An aspartate on a strand of the target, a CDI immunity protein domain-containing protein from Acinetobacter, faces a cluster of arginines on the binder. Around it lie other acidic side chains and patches of nonpolar surface, which a 69-residue minibinder covers with two helices.

Target sequence: MMQYMIEWLRNNRNDILQKYPEADPELSFFMDYFVTCTGGYTFIDILKNAIRSEGYSLQETSTYLLMNSVVDEGHVVDSAEFYFYDELDGKVPFEVFASVLELIALAYAEYNPEDNGQIIDLIPRLKRVFGI

Starting binder: MSRFSPAELRRRLERVRERARNYPIVIEDRVDYDRRRGMSPEEIRRRTEMFIEYLLENARRELFGDPDQ

Predicted starting complex, target first:
């Protein structure tokens, strides 16, 4: 599972970036996620967080923020913000974030058939929240 | 400081070995991303060292678990 998603991300990165050039930090985040995921948040949990417009953090290394993430006063999150530690790597428009997350989710469902039903049910909700 | 049975430690070691096969790929991906953004070689090296330390700590936690309290 982990190996297939890393290979998929590597093999599809250029095609995704041709359509969604802003998505580069998102693809790097999911490379980091799939190489280190060992019983923490599942990919399903990530989708549920995105539906609530909540971000996710790989412990203390890679983090992204969405509109409803808890942030300091005066900080408005109007794009998906991707951080490596405390350094902003880039911002991804929310519709691009969700479109690319859908592509990743469909690939994940293909490699994880036991999760396919849940993922297929969550995708329409994700698209509604992000207007795609 | 292993607290696992020999069988459990073997399973954890195999998971770490499989995960570590991907470390070069993911490290290269991050380096390429930083380079595409025009980051200096010195900044890339610093960030890459931080990421490698994270990967090694992640592997240590898998093999030895969290420290006892």

Every structure and effect described here comes from computational prediction, and none has been measured. Mutations are always in the binder, and each variant is compared with its parent, the best design up to that point.

We begin with R37Q and Y54F. Arg37, on helix 1, forms a salt bridge and a backbone hydrogen bond with target Asp89. Tyr54, on helix 2, hydrogen-bonds to target Thr36 and rests against Thr61. Once both mutations are in the sequence, predicted affinity is higher, and this variant becomes the parent. Gln37 only grazes target Asp24, while Phe54 settles among target Thr36, Leu58, Gln59 and Thr61. A ring without a hydroxyl may fit there better, although we cannot separate the two mutations.

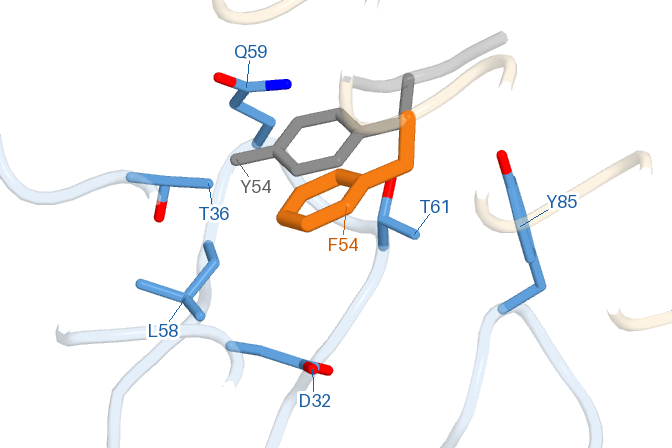
Y54F beside target Thr36, Leu58, Gln59 and Thr61, with the old side chain gray, the new one orange and target residues blue. In every panel, a dashed line is a polar contact in that particular model; only those that persist from model to model count as bonds in the text.

Let's talk about P67D, at a loop position with no lasting target contact. It leaves predicted binding about the same, so we keep the parent. Asp67 finds no steady partner either, which probably explains the result.

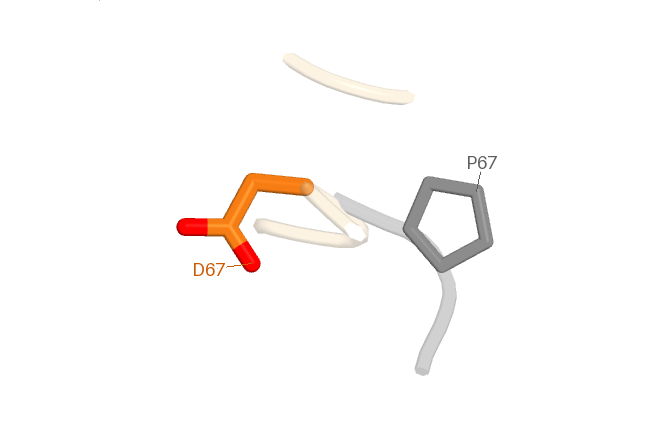
P67D, with the old binder laid onto the new pose and no target residue near enough to draw.

Now take R30E, F51A and R61Y together. Arg30 forms salt bridges with target Asp32 and Asp89, Phe51 lies against target Asp32 and Phe84, and Arg61 touches target Gln59. Our calculations indicate that the combination strongly disfavors complex formation. No reliable binding arrangement emerges. Placing a carboxylate among aspartates and removing an aromatic ring are both plausible causes.

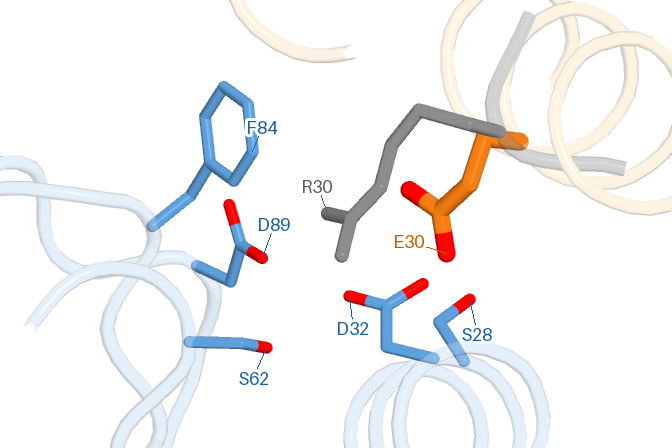
R30E laid onto the parent's pose, near target Asp32, Phe84 and Asp89.

V26W enlarges a helix 1 valine that sits against target Ile6, Met31 and Val35. With tryptophan in place, predicted affinity is lower. Trp26 retains only Val35 of those partners, and binder Phe51 loses target Asp32. The indole seems too bulky for this nonpolar patch.

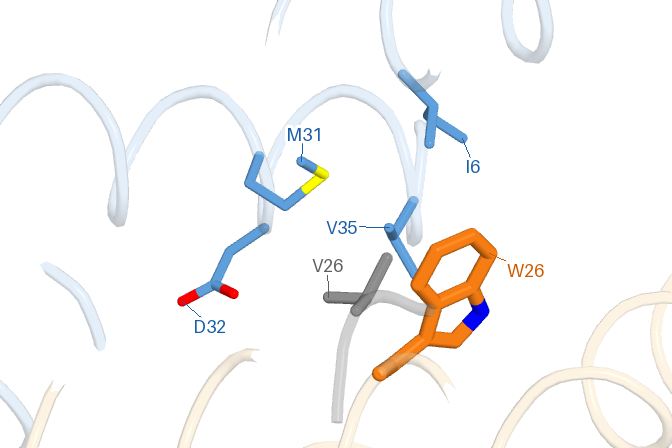
V26W with target Ile6, Met31, Asp32 and Val35.

Consider V26Q with F54S, replacing the same valine and the ring that spans target Thr36, Leu58, Gln59 and Thr61. The pair badly hurts predicted binding. Gln26 touches target Val35 and hydrogen-bonds to Thr36, while Ser54 reaches only target Thr61. The new hydrogen bond apparently cannot repay the packing lost on both helices.

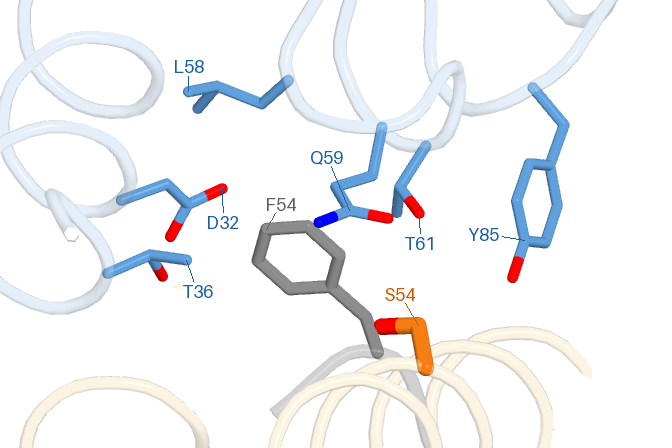
F54S with target Thr36, Leu58, Gln59 and Thr61.

I25M, F54Y and L55R restore the ring's hydroxyl and change two residues that only brush the target, Ile25 near target Ile6, Arg10 and Met31, and Leu55 near target Val35 and Thr36. By our calculations, this set greatly disfavors the complex. Met25 meets target Ile6 and Arg10, and Arg55 pairs with target Asp32, but binder Arg30 loses that same aspartate and Tyr54 makes only glancing contact. A new salt bridge may simply displace an existing one.

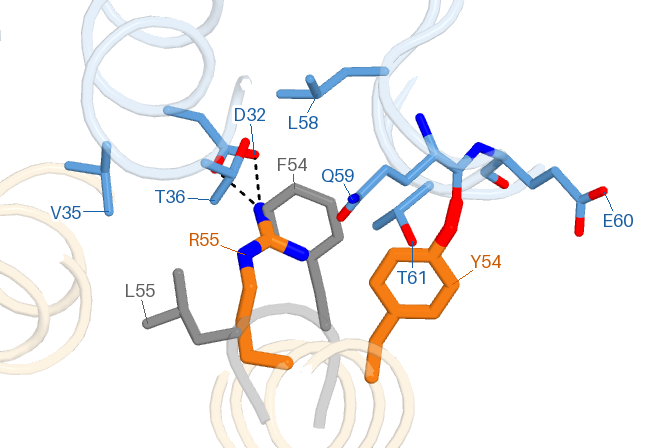
F54Y and L55R with target Asp32, Val35, Thr36, Gln59 and Thr61.

R36M removes a helix 1 charge with mixed surroundings: Arg36 pairs with target Asp24 but also lies near the positive target Arg13. Once methionine is there, affinity is expected to fall. Met36 has no stable contact, suggesting that the attraction is worth more than relief from the repulsion.

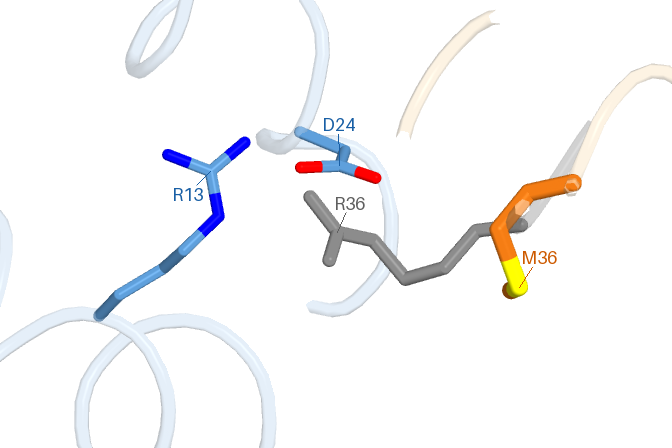
R36M with target Arg13 and Asp24.

Let's turn to D29M. Asp29, on helix 1, forms a salt bridge with target Arg13 and touches Met31. The mutation hurts predicted binding. Met29 lies against target Arg10, Arg13 and Met31, but the charge pair is gone and binder Val26 loses target Ile6. Extra packing seems a poor substitute for a complementary charge here.

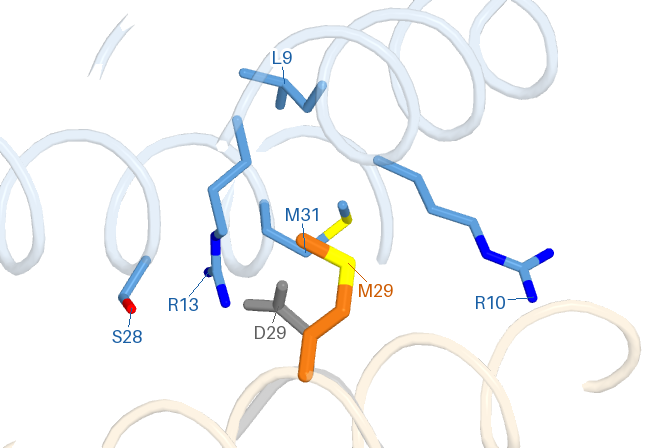
D29M with target Arg10, Arg13 and Met31.

Y33F takes the hydroxyl off a helix 1 ring that rests on target Asp24, Pro25 and Asp89 and hydrogen-bonds to the Asp89 backbone. Our calculations indicate that it favors complex formation, and we carry it forward. Phe33 keeps the same packing partners without the hydrogen bond. Perhaps that bond does not repay the cost of stripping water from the hydroxyl, but the contacts alone do not explain the gain.

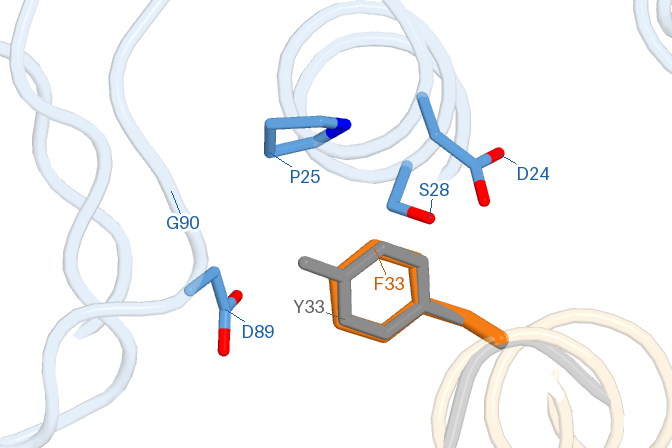
Y33F with target Asp24, Pro25 and Asp89.

R30Y and M50Y introduce two aromatic rings. Arg30 bridges target Asp32 and Asp89, while Met50, on helix 2, lies over target Phe84 and Tyr85 and makes a backbone hydrogen bond with the latter. With both tyrosines present, predicted affinity is far lower. The binder cannot be placed with confidence, possibly because of lost charge pairing, crowding or both.

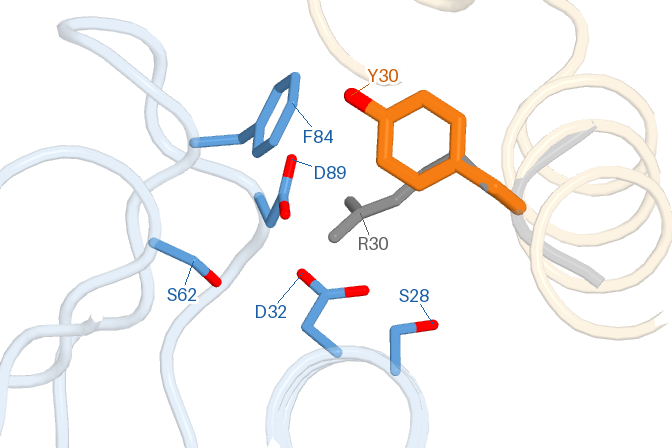
R30Y laid onto the parent's pose, with target Asp32, Phe84 and Asp89.

Look next at R36W, M50W and F54K. Arg36 pairs with target Asp24, Met50 covers target Phe84 and Tyr85, and Phe54 now reaches target Asp32 and Ser62 as well as its earlier partners. Together the mutations severely hurt predicted binding, leaving no dependable model of the complex. A lost salt bridge, added bulk and a charge in the ring's seat could all contribute.

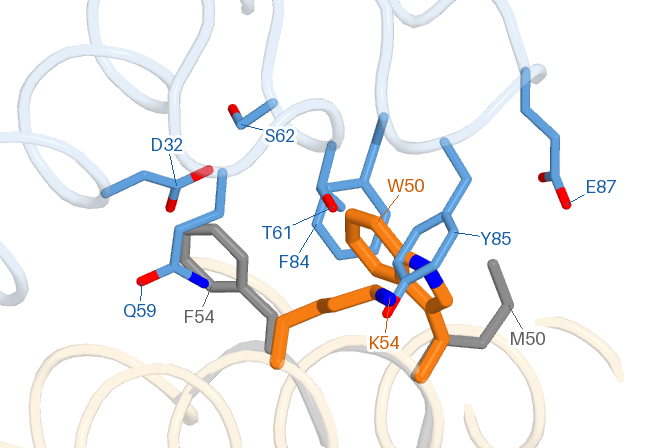
F54K and M50W laid onto the parent's pose, with target Gln59, Thr61, Phe84 and Tyr85.

D68G alters a residue in the terminal loop that has no regular target partner. It computes as roughly neutral toward complex formation and is not kept. Gly68 is equally unengaged, as we would expect outside the interface.

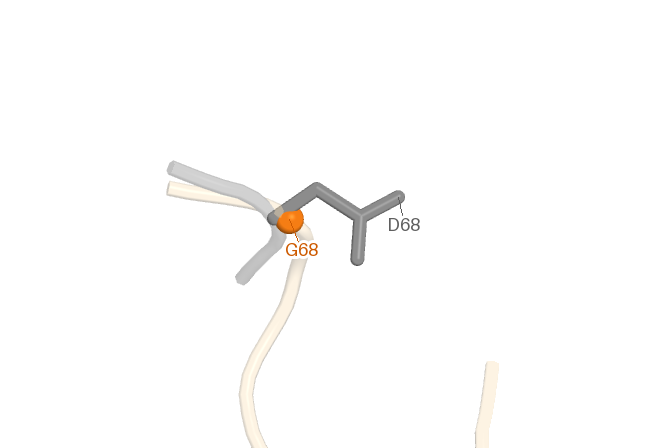
D68G, with no target residue close enough to show.

Now pair D68G with R19K. Arg19, on helix 1, lies along target Val35, Thr36 and Thr38 and hydrogen-bonds to the Thr36 backbone. Once both are in, predicted affinity is essentially unchanged, and the parent stays. Gly68 remains free, and Lys19 holds only target Thr36. It preserves the hydrogen bond, which may be enough here.

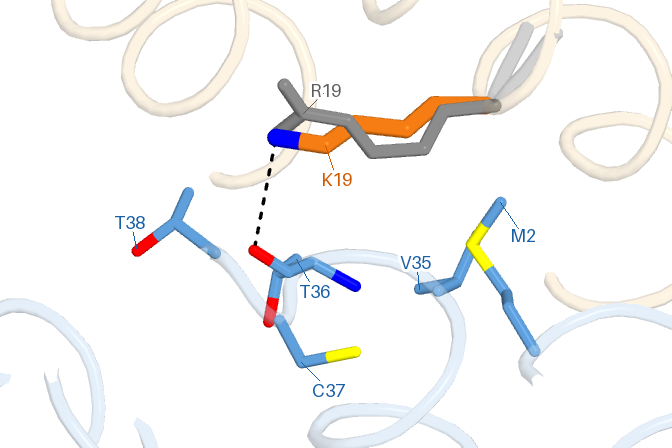
R19K with target Val35, Thr36 and Thr38.

Let's talk about R47E, which reverses a helix 2 charge paired with target Glu87 and Asp89. It hurts predicted binding greatly, and the binder has no trustworthy placement. This mutation acts alone, so we can assign the loss to it. Repulsion from the two target carboxylates is the likely reason.

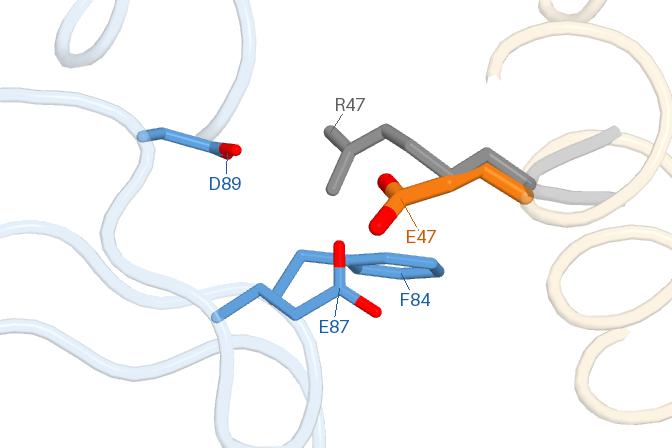
R47E laid onto the parent's pose, with target Phe84, Glu87 and Asp89.

E43D, F54E and E57D all fall on helix 2. Glu43 sits near the like-charged target Glu87, Phe54 fills its seat around target Leu58 and Thr61, and Glu57 skims target Gln59. The calculations show this set strongly disfavoring the complex. Neither new aspartate keeps a steady contact, and Glu54 touches only target Thr61. Loss of the ring's packing is a reasonable suspect, though it is not isolated.

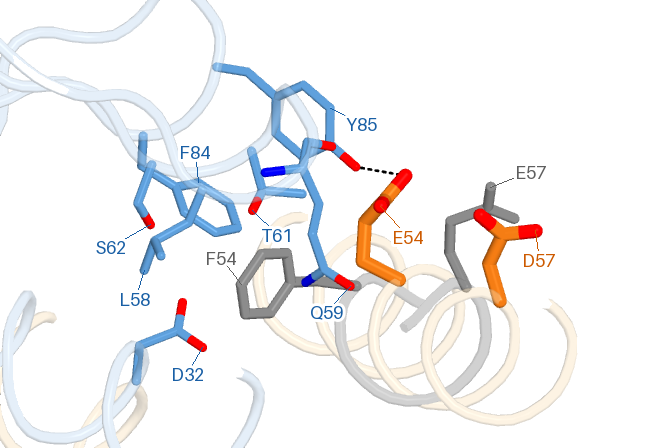
F54E and E57D with target Asp32, Leu58, Gln59 and Thr61.

M50Q puts a polar side chain of similar length where methionine covers target Phe84 and Tyr85. With glutamine in the sequence, predicted affinity is about the same, and we retain the parent. Gln50 still lies on both rings, though the backbone hydrogen bond disappears. A slim, flexible side chain appears sufficient.

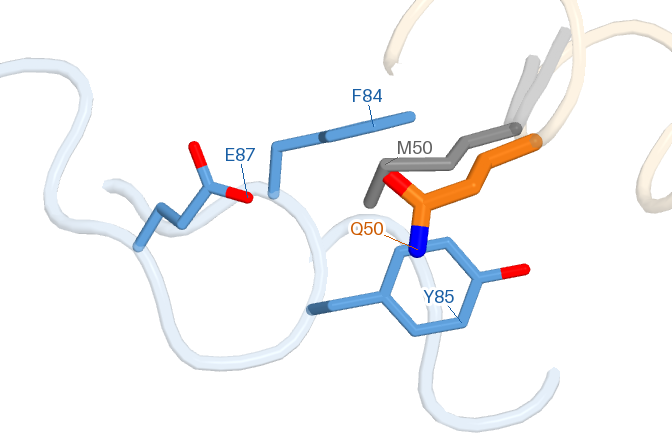
M50Q with target Phe84, Tyr85 and Glu87.

Consider M50Q again, joined by N22L and F51Y. Asn22, on helix 1, touches target Ile6, and Phe51 rests on target Asp32 and Phe84. The combination helps predicted binding, and all three mutations pass into the new parent. Leu22 spreads over target Met2, Gln3 and Ile6, Tyr51 adds a hydrogen bond to target Asp32 while keeping its packing, and Gln50 touches target Tyr85. Since M50Q alone is neutral, the gain probably involves one or both of the others.

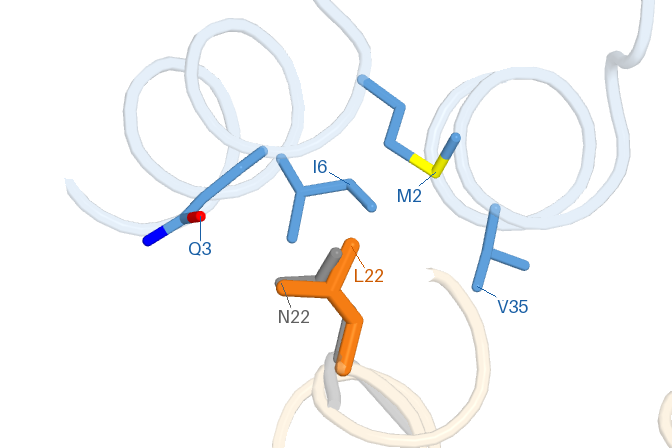
N22L with target Met2, Gln3, Ile6 and Val35.

E57Y places a ring where Glu57 scarcely reaches target Gln59. Our calculations indicate that it disfavors complex formation. Tyr57 now leans on that glutamine, while binder Phe54 loses its contacts with target Gln59 and Ser62. The two rings may compete for the same surface.

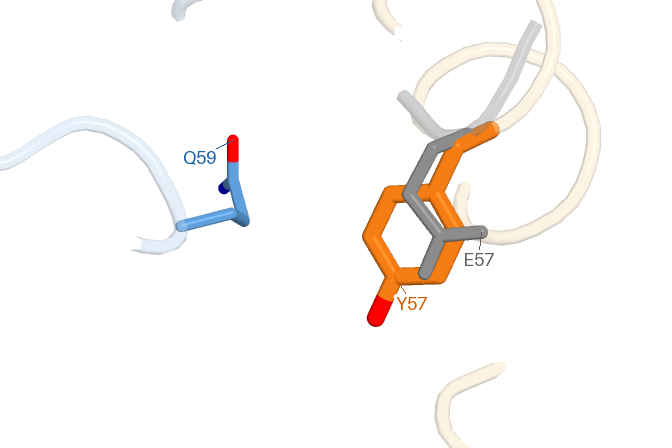
E57Y beside target Gln59.

Take E18H, R36M and Y51L. Glu18, on helix 1, has no steady partner, Arg36 pairs with target Asp24, and Tyr51 engages target Asp32 and Phe84. Once these mutations are in, predicted affinity is much lower, with no reliable structure to inspect. R36M is already unfavorable alone, and losing the tyrosine's ring and hydrogen bond may add to the cost.

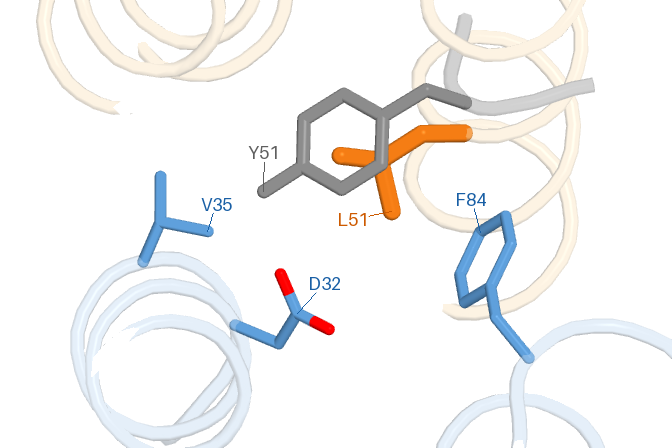
Y51L laid onto the parent's pose, with target Asp32, Val35 and Phe84.

The best design overall carries N22L, Y33F, R37Q, M50Q, F51Y and Y54F. It is predicted to bind far better than the starting binder, and its interface is modelled with confidence.

Final binder: MSRFSPAELRRRLERVRERARLYPIVIEDRVDFDRRQGMSPEEIRRRTEQYIEFLLENARRELFGDPDQ

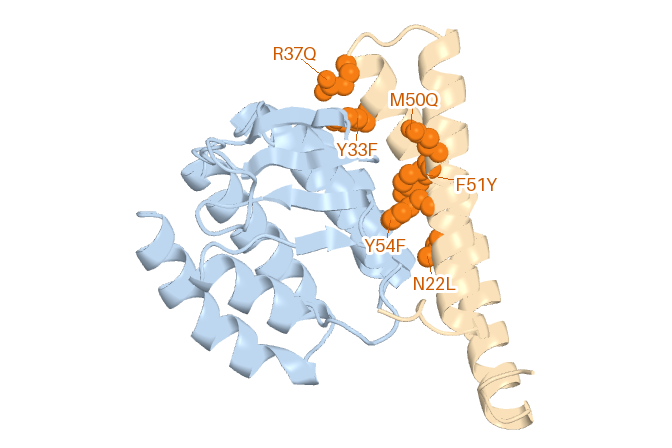
The whole final complex, with the target pale blue, the binder pale orange and side chains that differ from the start as orange spheres.

What does this target want from a binder? The predictions favor complementary charges: binder Arg47 facing target Glu87 and Asp89, binder Arg36 facing target Asp24, and binder Asp29 facing target Arg13. Single mutations support each of these. Binder Arg30, between target Asp32 and Asp89, fits the pattern, although it is changed only in combinations.

They also favor packing of the proper size. On the binder, that means a compact nonpolar residue at 26 against target Ile6 and Val35, and phenylalanine at 33 over target Pro25. Combined mutations further point to phenylalanine at 54 by target Leu58 and Thr61, leucine at 22 near target Met2, and an aromatic ring at 51, where tyrosine can hydrogen-bond to target Asp32. Binder position 50 accepts methionine or glutamine, 19 accepts arginine or lysine, and the changes at 67 and 68 matter little. The predictions argue against acidic side chains facing the target's acidic patch, salt bridges traded for nonpolar side chains, bulky rings at 26 or 57, and small or charged replacements for the binder's Phe54.